Designing a nanobody against a regulator of ribonuclease activity B domain

The surface this nanobody covers is a set of strands where acidic side chains lie beside aromatic and aliphatic ones, bordered by helices and a loop near the end of the chain. It belongs to a regulator of ribonuclease activity B domain-containing protein from Pseudomonadota.

Target sequence: MSLNLPLVDEARLAAEWEADKAVLANLAANGDVARIARPVDVSFKGSEKDFERVLTIASQFGFVELDREEDEDGDLFLFLECEQPVDEQSIRALTRKCLQIEILCGVEYDGWGCEARTGGVH

Starting nanobody: EVQLVESGGGLVQPGRSLTLSCAASGFKSRITFMGWYRQAPGKQRELVAAIRFKRISYADSVKGRFTISRDNAKNSIYLQMNSLRPEDTALYYCAAFALGRGGEWYWGQGTQVTVSS

Backbone model:
């Protein structure tokens, strides 16, 4: 692998973890089973040019392109996905990867999401 | 504030149809997952049908019988349930995820579907 991974600001990581922790608590409170792997989506705000840069390295982070959107203010978003659990260790690693992409490509990490996996079949 | 209110449940005979609706308020364009879950007594809540971005998925047990749809103009999602079976009896919940920093899951209170002869 030829990609150099930048150092991520620890204060930013701490702030993102507080937000991520809240999401995990909400999922768990409603029956989510964190260890079940599922599609996990990540969002970046930026320019179309910077999104092309993201896509040149996305696979090295385990991501594939999912969708692009423009909001009502004209802001552009790139969504990527991967398959993983949503336990604490997995999400903290996910957020670090997304902040590394933010630094490498000049985009703004805008959060993550997934479907709830409640077991379904026991 | 986001709210999800389910409706359309009821008591029906096997083989009949029902349409569930979920009326949403407070949603923004950043909702990336919407779906239907169900929970029968003594069982875990299970995913029935979902729309994630533009992808639609179904539980194996309902494929070919149930259809999920979304009407963005009405801020609503629907579950068309055909060929209902007793094992479809459950409390049906609408769910949505608003993606972003500090994103949140939203759950409705549920609507009961009972399939009995």
């Amino acid at each position: 692998m030829s990609l150099n991974l930048p150092l991520v600001d620890e204060a930013r990581l701490a702030a993102e973890w507080e937000a991520d922790k809240a999401v995990l608590a909400n999922l768990a409170a409603n029956g989510d089973v964190a260890r079940i792997a599922r599609p996990v989506d990540v969002s970046f705000k930026g320019s179309e040019k910077d999104f092309e840069r993201v896509l040149t390295i996305a696979s090295q982070f385990g991501f594939v392109e999912l969708d692009r959107e423009e909001d009502e203010d004209g802001d552009l978003f790139l969504f990527l996905e991967c398959e993983q659990p949503v336990d604490e260790q997995s999400i903290r690693a996910l957020t670090r990867k997304c902040l590394q992409i933010e630094i490498l490509c000049g985009v703004e990490y805008d959060g993550w999401g997934c479907e709830a996996r409640t077991g379904g079949v026991h | 504030e986001v709210q999800l209110v389910e409706s359309g449940g009821g008591l029906v005979q096997p083989g009949r149809s029902l349409t569930l609706s979920c009326a949403a308020s407070g949603f923004k364009s950043r909702i990336t997952f919407m779906g239907w879950y169900r929970q029968a007594p003594g069982k875990q809540r299970e995913l029935v049908a979902a729309i994630r971005f533009k992808r639609i998925s179904y539980a194996d047990s309902v494929k070919g019988r149930f259809t999920i749809s979304r009407d963005n103009a009405k801020n609503s999602i629907y579950l068309q349930m055909n060929s209902l079976r007793p094992e479809d009896t459950a409390l049906y919940y609408c769910a949505a995820f608003a993606l972003g920093r500090g994103g949140e899951w939203y759950w409705g209170q549920g609507t009961q579907v009972t399939v009995s002869s």

All structures and binding outcomes here are computed, with nothing measured at the bench. Residues are numbered sequentially along each chain, not by an antibody scheme. Every change is made in the binder, and each design is built on and compared with the baseline, the best design so far.

1. Do F33Y in CDR1 and R101Y in CDR3 help or harm binding? Prediction: They harm it greatly. Binder Y33 still rests against target E115, but position 101 loses its salt bridge to target E16 and its backbone hydrogen bond to D110. That loss is a plausible cause, though the changes are not tested separately.

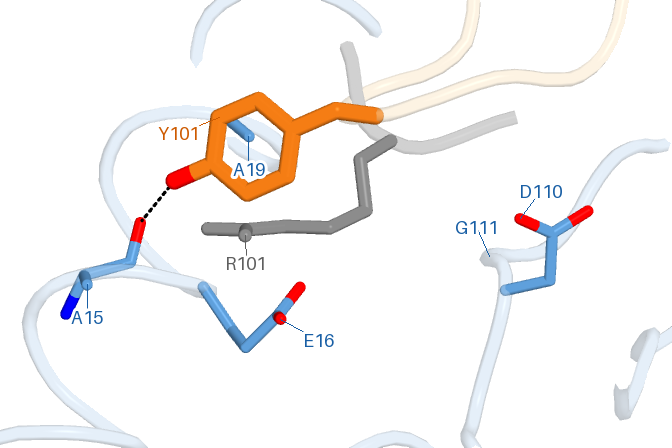
R101Y, with the old side chain gray, the new one orange, and target residues including E16 and D110 blue. These views use one predicted model apiece and draw its polar contacts as dashes; the discussion ignores those that don't recur across predictions.

2. Would F97V in CDR3 bind more weakly than the baseline, or more strongly? Prediction: Far more weakly. Binder F97 lies against target W112 and G113, whereas valine only grazes C114. Valine seems too short to cover this patch as a ring does.

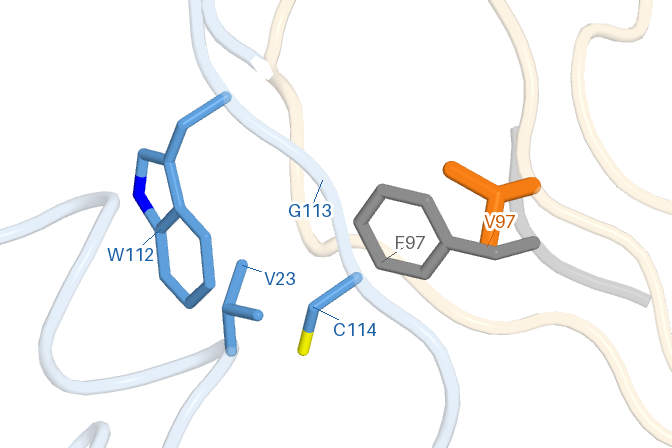
F97V beside target W112, G113 and C114.

3. Is L99I in CDR3 an improvement? Prediction: Yes, and it becomes the baseline. Leucine contacts target W112, while isoleucine also reaches D41, S43 and F79. The two are the same size, so branching nearer the backbone probably fits these strands better.

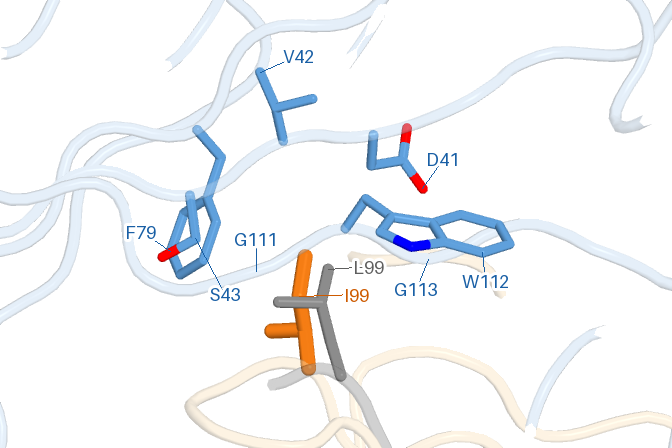
L99I among target D41, S43, F79 and W112.

4. With F33H in CDR1 and R55K in CDR2, does the binder hold on as well as before? Prediction: Yes, and even better, so both changes carry forward. Binder F33 hardly meets the target, but histidine, a ring with polar nitrogens, hydrogen-bonds to target D41 and sits against G113 and C114. Binder K55 keeps the salt bridge to target E81 and adds contact with L66. Either change could supply the gain.

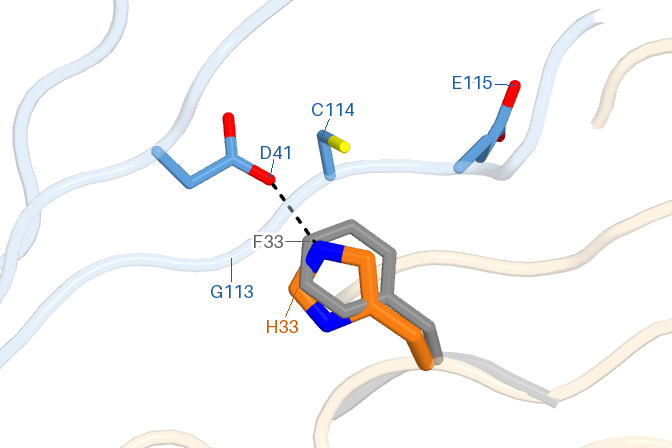
F33H near target D41, G113 and C114.

5. Should F53N in CDR2 with G100M in CDR3 keep, gain or lose binding? Prediction: It is likely to lose binding. Binder F53 spans target D41, L66, D67 and F79, and the smaller, polar asparagine retains only D67. Position 100 also gives up a backbone hydrogen bond to target D110, so both changes may contribute.

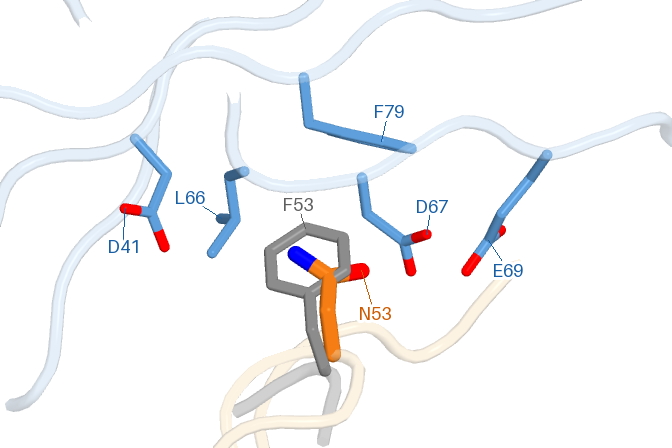
F53N with target D41, L66, D67 and F79.

6. Does S57D in CDR2 help or harm? Prediction: Neither, really, and the baseline stays. Serine hydrogen-bonds to target E115. Aspartate instead forms a salt bridge with target R117 while bringing its negative charge close to E115, and these effects may cancel.

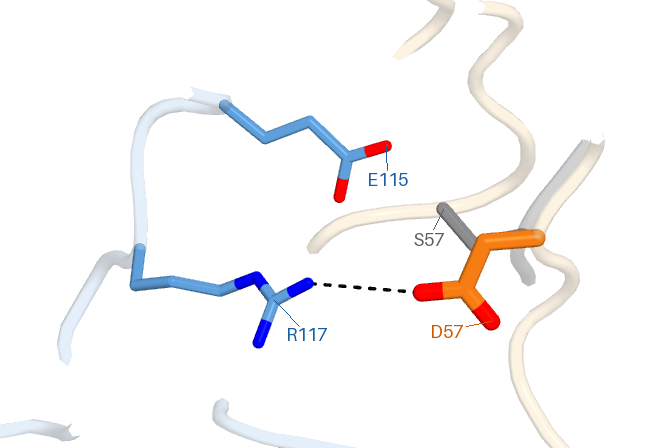
S57D near target E115 and R117.

7. Would R30T in CDR1 with W105Y in CDR3 weaken or strengthen binding? Prediction: Probably neither, and the changes are not kept. Threonine gives up the salt bridge to target E69. Tyrosine preserves tryptophan's hydrogen bonds to target N26 and C114 and trades contact with E115 for V23, suggesting that another aromatic can serve here.

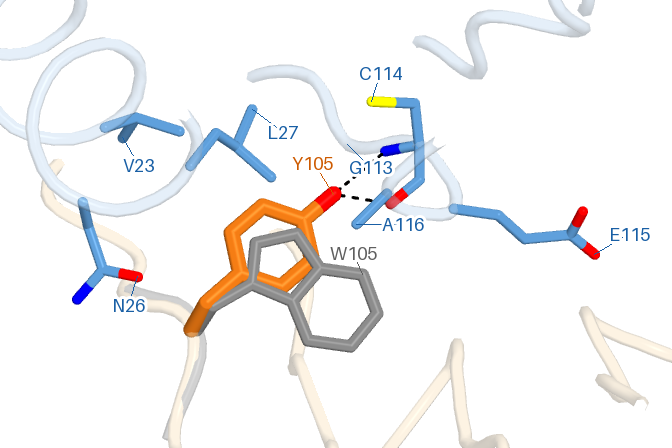
W105Y beside target V23, N26, L27 and C114.

8. Does S57I in CDR2 with G102E in CDR3 improve on the baseline? Prediction: No, it is a step backward. Isoleucine's side chain cannot replace serine's hydrogen bond to target E115, and binder E102 finds no lasting partner. The lost bond may matter, but a cost from replacing glycine cannot be excluded.

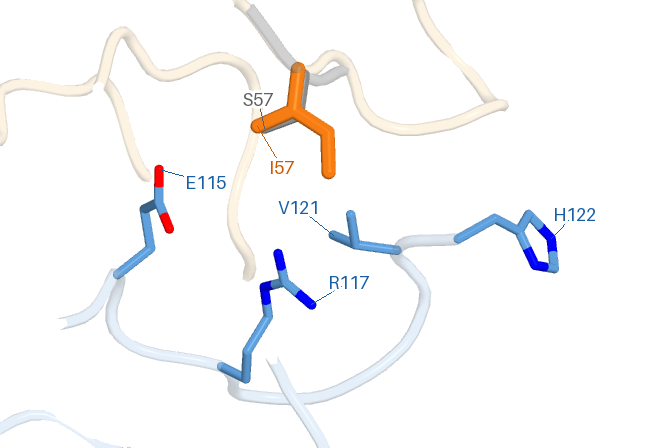
S57I with target E115, R117, V121 and H122.

9. With K55N in CDR2 and F97L and R101W in CDR3, does the binder hold on as well? Prediction: No, far less well. In the baseline, binder K55 and R101 pair with target E81 and E16, and binder F97 covers target G113. The new design cannot be placed reliably, so blaming the lost charges or ring is only an inference.

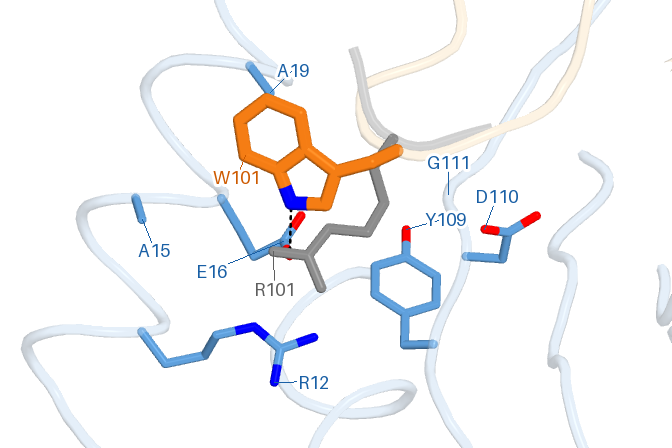
R101W with target R12, E16 and D110.

10. Is G103M in CDR3 expected to keep, gain or lose binding? Prediction: It is likely to lose binding. Both residues merely brush target V23, so the contacts do not explain the result. The loop may need glycine's flexibility.

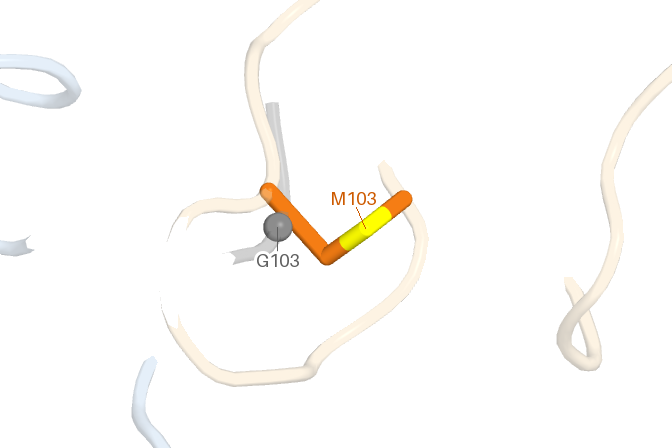
G103M, with no target residue near enough to draw.

11. Do F53Y in CDR2 and F97W and G102L in CDR3 help or harm? Prediction: They harm binding greatly. Binder Y53 keeps phenylalanine's partners, W97 adds target V23, L27 and W112, and binder L102 makes no stable contact. Meanwhile binder H33 loses target G113 and C114, and binder I99 loses target D41. The added bulk may displace these neighbours, but no single change can be blamed.

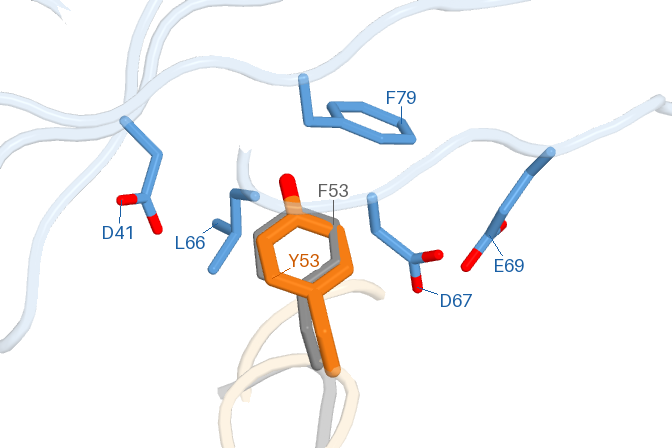
F53Y among target D41, L66, D67 and F79.

12. Would R52K in CDR2 with I99F in CDR3 bind more weakly or more strongly? Prediction: Much more weakly. Lysine keeps salt bridges to target D41 and E81 but loses the one to E115, along with contact with P39. Phenylalanine touches more of the strands, adding target V42, S43 and G111. Wider contact need not mean better fit: the ring may crowd the site, or arginine's broader charged group may be missed.

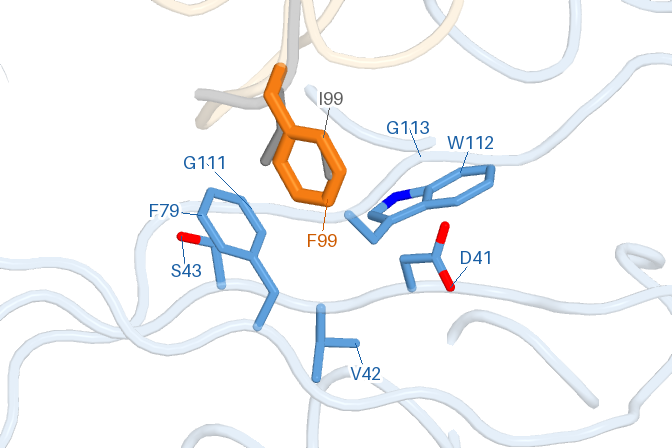
I99F among target D41, S43, F79 and W112.

13. Is the combination of R30K in CDR1, S57N in CDR2 and F97W in CDR3 an improvement? Prediction: No, it is on par, and the baseline stays. Lysine preserves the salt bridge to target E69, and asparagine the hydrogen bond to E115. Tryptophan extends to target V23 and L27 and bonds to the W112 backbone. It is tolerated in this company, so it seems unlikely to explain design 11 alone.

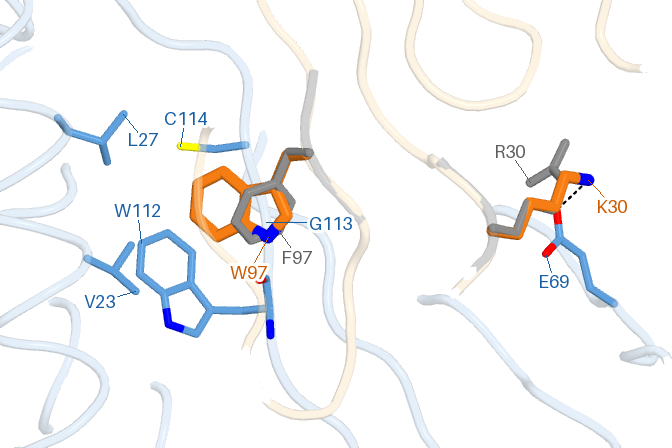
F97W and R30K with target V23, L27, E69 and W112.

14. With S29R and M34T in CDR1 and S57N in CDR2, does the binder still hold on as well? Prediction: Yes, and better, so all three enter the baseline. Binder R29 forms a salt bridge with target D110, where serine had no steady partner. Binder N57 keeps the hydrogen bond to target E115 and also nestles against it, while position 34 makes no lasting contact before or after. The new charge pair is an appealing explanation, but it is not isolated.

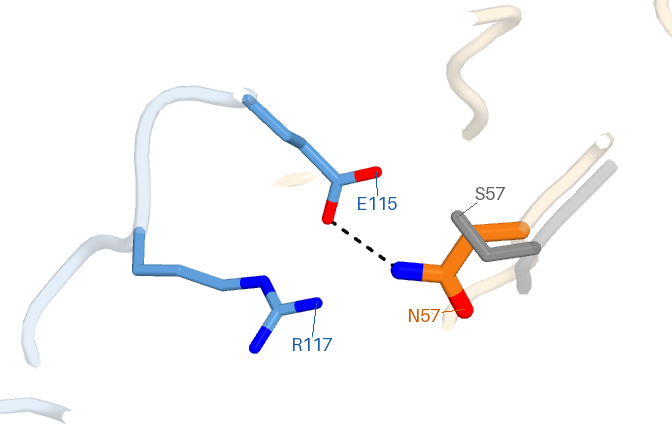
S57N beside target E115 and R117.

15. Should H33N in CDR1 with R52F and K55L in CDR2 keep, gain or lose binding? Prediction: It is likely to lose a great deal. The baseline residues engage target D41 and E81 through a hydrogen bond and salt bridges. No dependable arrangement emerges for the new design, but putting hydrophobic groups in place of positive charges plausibly leaves those acids without partners.

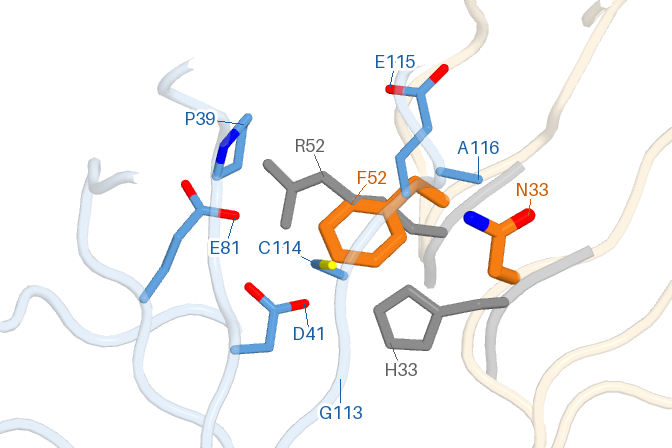
R52F and H33N with target P39, D41, E81 and E115.

16. Do F97R and G100L, both in CDR3, help or harm? Prediction: They harm binding greatly. Arginine hydrogen-bonds to the backbone of target W112 but abandons the ring's packing against W112 and G113. Leucine, like glycine in this baseline, only skims target D110. Binder H33 and R52 also lose contacts with target D41, suggesting that the disturbance spreads beyond CDR3.

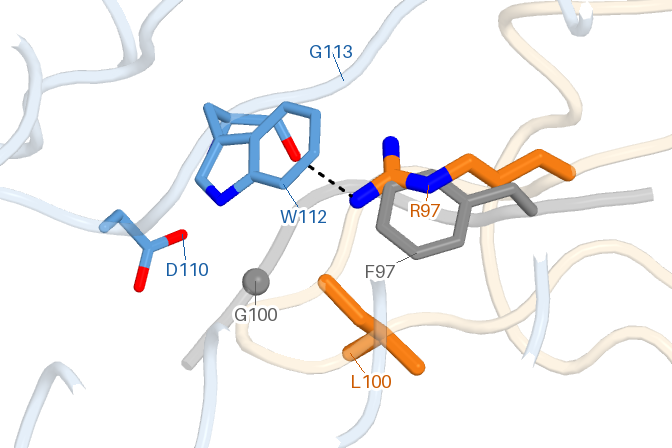
F97R and G100L near target D110, W112 and G113.

The best overall is design 14, which carries S29R, F33H, M34T, R55K, S57N and L99I. It is predicted to bind far better than the starting nanobody, and its interface is modelled with confidence.

Final nanobody: EVQLVESGGGLVQPGRSLTLSCAASGFKRRITHTGWYRQAPGKQRELVAAIRFKKINYADSVKGRFTISRDNAKNSIYLQMNSLRPEDTALYYCAAFAIGRGGEWYWGQGTQVTVSS

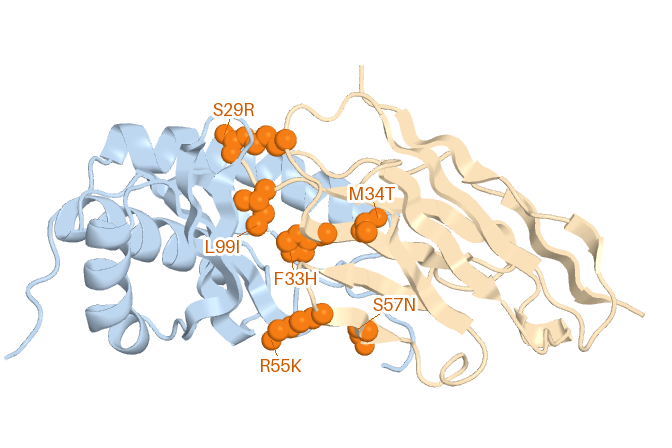
The whole final complex, with the target pale blue, the binder pale orange, and side chains that differ from the start as orange spheres.

The predictions favor a binder with a closely fitted hydrophobic centre: an aromatic ring at 97 over target W112 and G113, isoleucine at 99 against target F79 and W112, and phenylalanine at 53 over target L66 and F79. Positions 97 and 99 have the clearest support, since each is changed alone.

Around that centre, they favor partners for the target's acids. Positive side chains at binder 29, 30, 52, 55 and 101 meet target D110, E69, D41, E81 and E16 respectively, although the charge at 30 appears dispensable. Neutral hydrogen-bonding residues suit 33 and 57, facing target D41 and E115, and tryptophan or tyrosine serves at 105. Most of this evidence comes from combined changes.

The predictions argue against giving up the ring at 97, stripping positive charge from 52, 55 or 101, and putting large side chains in place of the CDR3 glycines at 100, 102 and 103. On this surface, matching shape and charge appears to count for more than adding bulk.